The starting design is a nanobody modelled against a thermonuclease family protein from Alphaproteobacteria. It sits with its CDR2 running alongside a target strand, backbone to backbone. All structures and binding outcomes here are computed, not measured.

Target: MRYLISVFSIWLAVPAIAQSLHVRDADTIVVDGTPVRLNGVDAPELGTQSGQNAKRWMVNYLRGKSITCELNGDRTHDRWVGVCFADGQDIGAAVIAAGHALDCARFSGGRYARLETPAARSRLRRARYC

Starting nanobody: AVQLQASGGGFVQPGGSLRLSCAASGFTFSDANMGWFRQAPGKEREFVSAISRLGDLTLYADSVKGRFTISRDNSKNTVYLQMNSLRAEDTATYYCAAQEGGWHGIGDPEYYEYWGQGTQVTVSS

Residues are numbered sequentially along each chain, not by an antibody scheme. In CDR2, D56 and T58 form backbone hydrogen bonds with the target's C69, and T58 with its L71 too. The binder's L54, L57 and L59 add packing, while R53 makes a salt bridge. W103 from CDR3 and the framework residues Y60 and K65 complete the interface. This design is the first reference, and any design that outranks the reference replaces it.

Q: The binder's L57 rests against the target's V31, T34 and C69. How does L57V alter the interaction?

A: The predicted interaction is greatly diminished, and no reliable pose emerges. Valine is shorter and branches closer to the backbone, so it probably cannot fill this largely nonpolar patch.

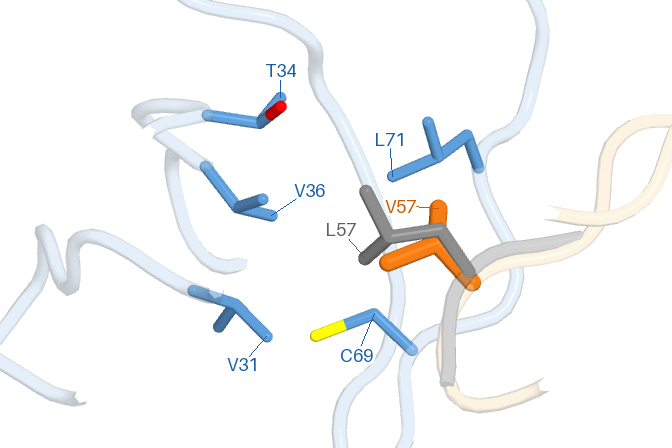
L57V laid onto the reference pose, with the old side chain gray, the new one orange and target residues including V31, T34 and C69 blue. The close-ups each come from a single predicted structure, whose polar contacts are dashed; the text counts only contacts that most of the models share.

Q: The binder's R53 forms its salt bridge with the target's D32. What does R53Y do to complex formation?

A: Complex formation is predicted to be strongly disfavoured, with no dependable placement of the nanobody. Losing the positive charge near D32 is a plausible cause.

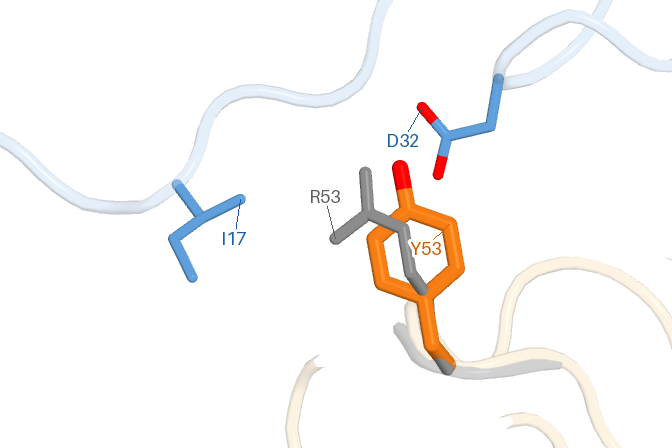
R53Y on the reference pose, near the target's I17 and D32.

Q: R53S puts a small polar residue in place of that salt-bridging arginine. What is the impact on binding?

A: Strongly negative, by prediction. The pose is uncertain, and serine presumably lacks both the reach and the charge to stand in for arginine.

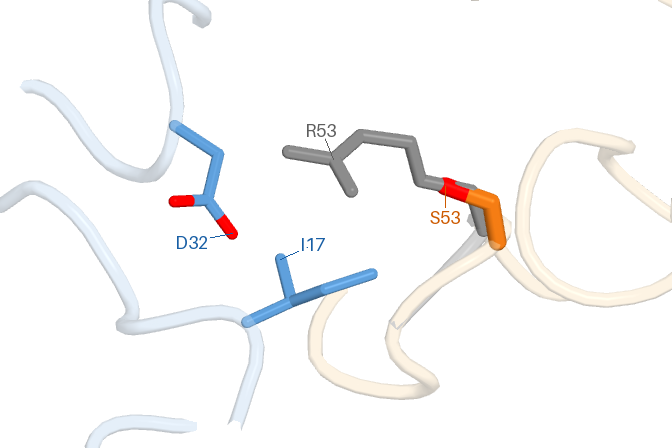
R53S with the target's I17 and D32.

Q: How does the interaction change when R53H offers the target's D32 a histidine instead?

A: The computed interaction is much weaker, again without a settled pose. Histidine is mostly uncharged at neutral pH, so it may share the shortcoming of tyrosine and serine.

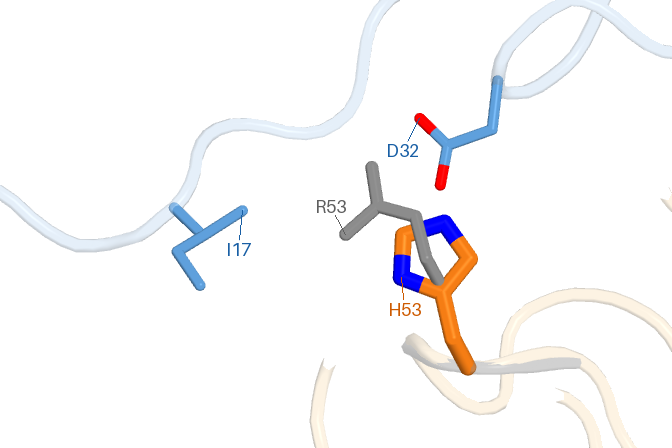
R53H overlaid on the reference, beside the target's I17 and D32.

Q: R53K changes the salt-bridging residue, and T58Y changes one whose backbone pairs with the target's C69 and L71. How does complex formation respond to both together?

A: It is predicted to be strongly favoured, and this design becomes the reference. Y58 keeps the backbone bonds and adds packing against the target's C69 and E70, while K53 has no lasting contact. The binder's D56 trades contact with the target's V31 for T68, and K65 loses a hydrogen bond to the backbone of the target's N72.

The ring may reinforce the strand pairing, though this design cannot separate the two mutations. A steady salt bridge is evidently dispensable here, even if positive charge may still help.

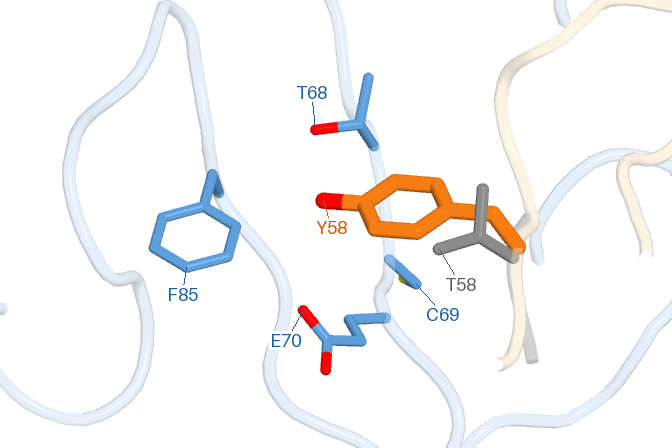
T58Y among the target's T68, C69, E70 and F85.

Q: In CDR3, W103 lies against the target's L71 and W80. How does W103Y affect binding?

A: The expected effect is strongly negative, and the complex has no convincing pose. Tyrosine's smaller, more polar ring probably covers this hydrophobic surface less well.

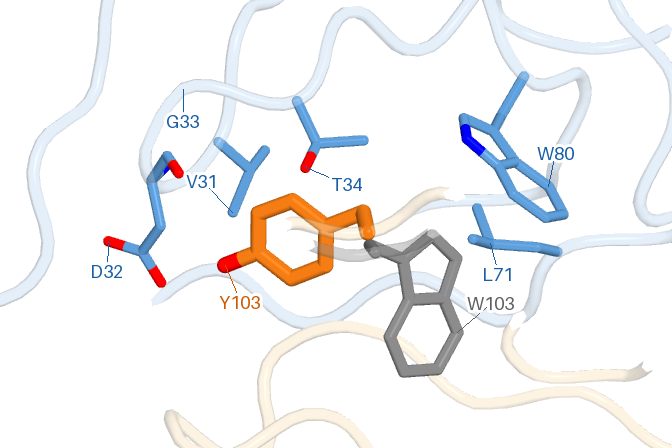
W103Y on the reference pose, with target residues including L71 and W80.

Q: The binder's L57 touches the target's V31, T34 and C69, and in the current reference I106 of CDR3 touches the target's W80. How do L57E and I106G together alter the interaction?

A: The modelled interaction is sharply diminished, with no trustworthy pose. Glutamate brings charge to a nonpolar patch and glycine removes a packing side chain, so either or both could be responsible.

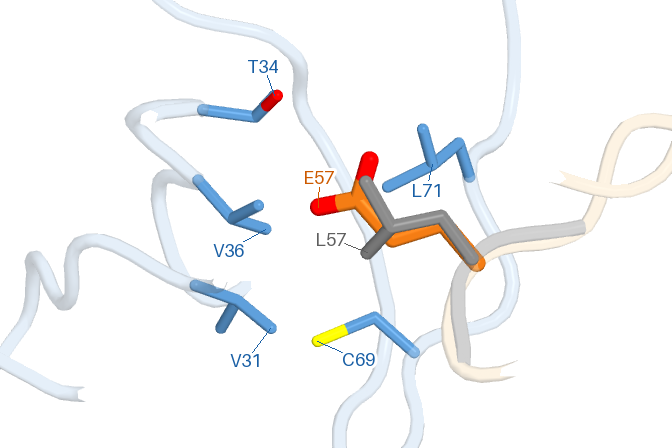
L57E laid onto the reference, near the target's V31, T34 and C69.

Q: L57I reshapes the leucine on that same patch, while Y58T removes the ring lying against the target's C69 and E70. What happens to complex formation?

A: It is predicted to be heavily disfavoured, and the nanobody finds no clear position. Isoleucine's branching may fit poorly and threonine probably gives up the ring's packing, but their shares cannot be separated.

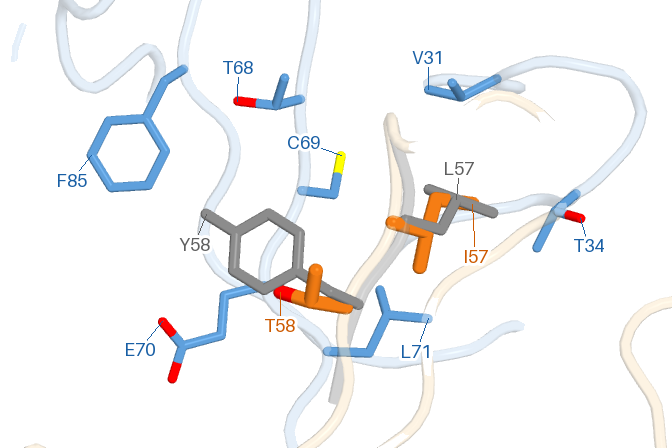
L57I and Y58T on the reference pose, with target residues including V31, T34, C69 and E70.

Q: In the reference, L59 of CDR2 contacts the target's L71 and N72. What is the impact of L59Y?

A: Predicted binding is about the same, so the reference keeps leucine. Tyrosine retains both contacts and also reaches the target's G73 and W80. There seems to be room for a ring, though the contacts don't explain why the extra packing brings no gain.

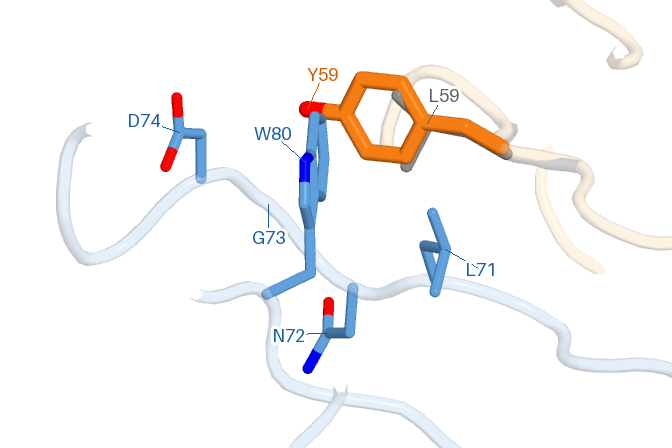
L59Y beside the target's L71, N72, G73, D74 and W80.

Q: The binder's Y58 lies along the target's C69 and E70, and I106 meets the target's W80. How does combining Y58E with I106N change the interaction?

A: The predicted interaction is far weaker, and no reliable pose remains. Glutamate may be repelled by the target's E70, and asparagine may be too polar for W80. Neither effect is isolated here.

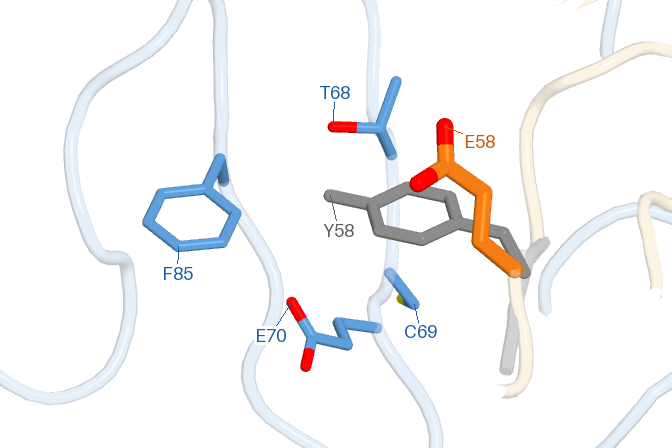
Y58E overlaid on the reference, with the target's T68, C69, E70 and F85.

Q: L57F puts an aromatic ring where leucine meets the target's V31, T34 and C69. What follows for complex formation?

A: It is predicted to be strongly disfavoured. Phenylalanine keeps those contacts and adds the target's V36 and L71, but the binder's D56 loses its hydrogen bond to the target's Q19 and its contact with T68. The bulkier ring probably fits at its neighbour's expense.

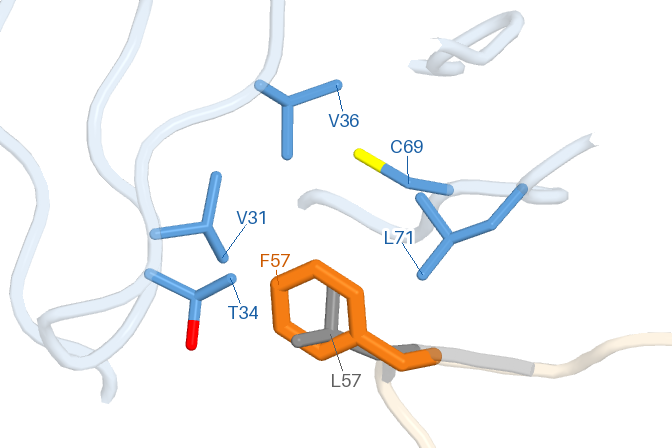
L57F among the target's V31, T34, V36, C69 and L71.

Q: Y58Q alone replaces the ring that rests on the target's C69 and E70. How does it affect binding?

A: The computed effect is strongly negative, leaving the pose unresolved. Glutamine has the same backbone groups available for pairing, which suggests that the tyrosine side chain itself matters.

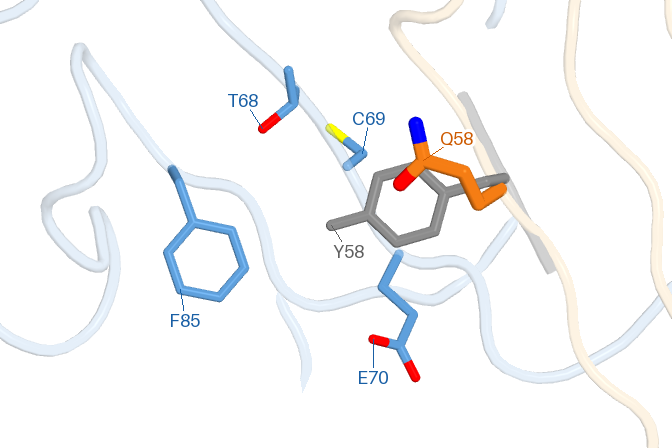
Y58Q on the reference pose, near the target's T68, C69, E70 and F85.

Q: Besides pairing with the target's C69, the binder's D56 hydrogen-bonds to Q19, touches T68 and sits near the negatively charged D32. How does D56M alter the interaction?

A: The predicted interaction is enhanced, making this the reference. Methionine keeps the backbone bond and nestles against the target's Q19, V31, D32 and I67. Relief of charge repulsion, perhaps helped by that packing, seems to outweigh the lost hydrogen bond.

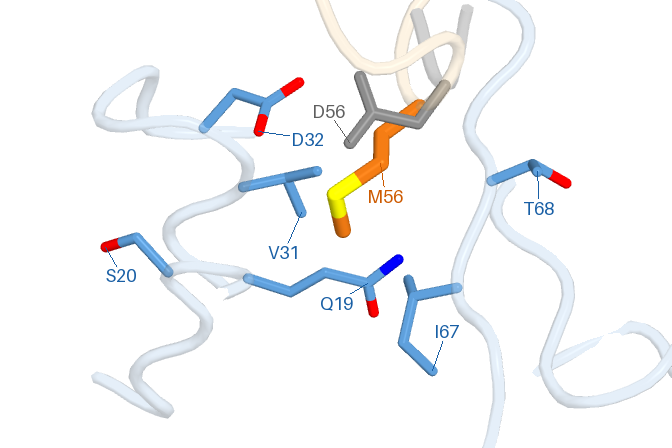
D56M with target residues including Q19, V31, D32 and I67.

Q: M56S shortens the side chain now touching the target's Q19, V31, D32 and I67. What does that mean for complex formation?

A: It is predicted to be favoured, and the serine design becomes the reference. S56 hydrogen-bonds to the target's Q19 and D32 while keeping the backbone bond to C69. Like methionine it is neutral, and its hydroxyl probably helps further by making D32 a partner.

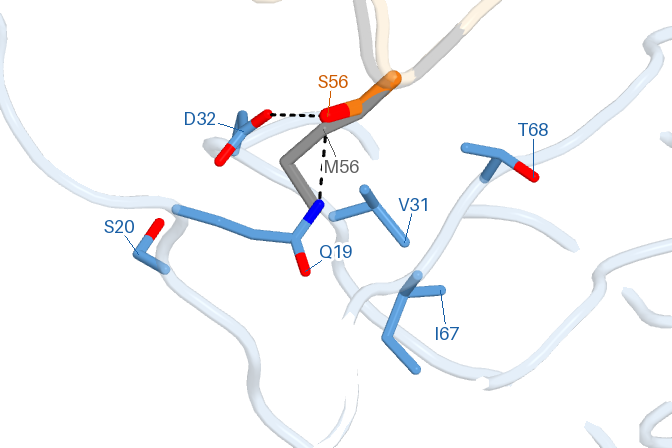
M56S with target residues including Q19 and D32.

Q: Y58L sets an aliphatic side chain where tyrosine meets the target's C69 and E70. What is the impact on binding?

A: Negative, by prediction, so tyrosine stays. Leucine preserves the backbone bonds but leans on the target's T68 instead. The binder's L57, L59 and I106 also lose contact with the target's C69, N72 and W80, respectively, suggesting that the ring helps seat the wider interface.

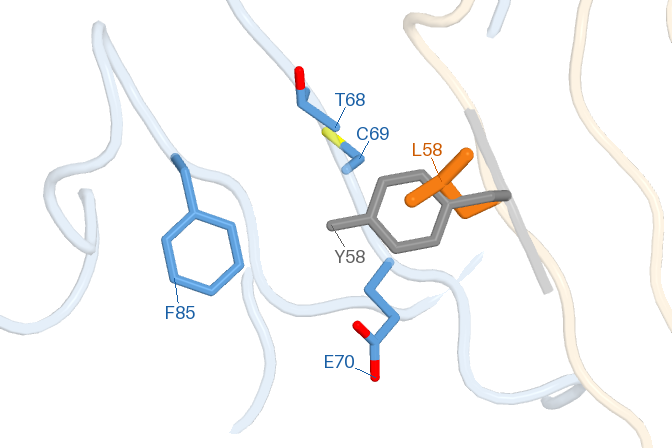
Y58L beside the target's T68, C69, E70 and F85.

The best design of the series carries R53K, D56S and T58Y. It ranks far above the start, and its interface is predicted with confidence.

Final nanobody: AVQLQASGGGFVQPGGSLRLSCAASGFTFSDANMGWFRQAPGKEREFVSAISKLGSLYLYADSVKGRFTISRDNSKNTVYLQMNSLRAEDTATYYCAAQEGGWHGIGDPEYYEYWGQGTQVTVSS

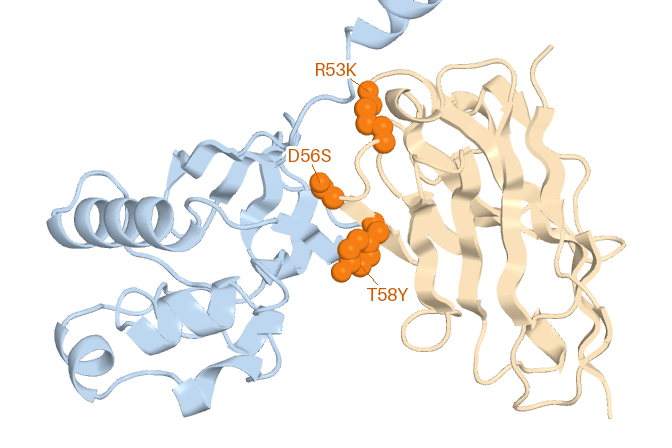
The whole final complex, with the target pale blue, the binder pale orange and side chains that differ from the start as orange spheres.

For this target, the predictions favour a CDR2 that pairs its backbone with the target's C69 and L71. Binder position 56 does best with a small, neutral hydrogen-bonding residue such as serine, facing the target's Q19 and D32. Position 57 wants leucine against the target's V31, T34 and C69, and position 58 wants tyrosine along its C69 and E70. Position 59 accepts leucine or tyrosine. In CDR3, tryptophan is preferred at 103 over the target's L71 and W80, with I106 alongside, although that isoleucine is never changed alone.

The predictions argue against a negative charge at binder position 56, a smaller or bulkier residue at 57, losing the ring at 58 and shrinking the one at 103. At 53, keeping a positive charge is the cautious choice, since every neutral replacement tried in the starting design fares far worse.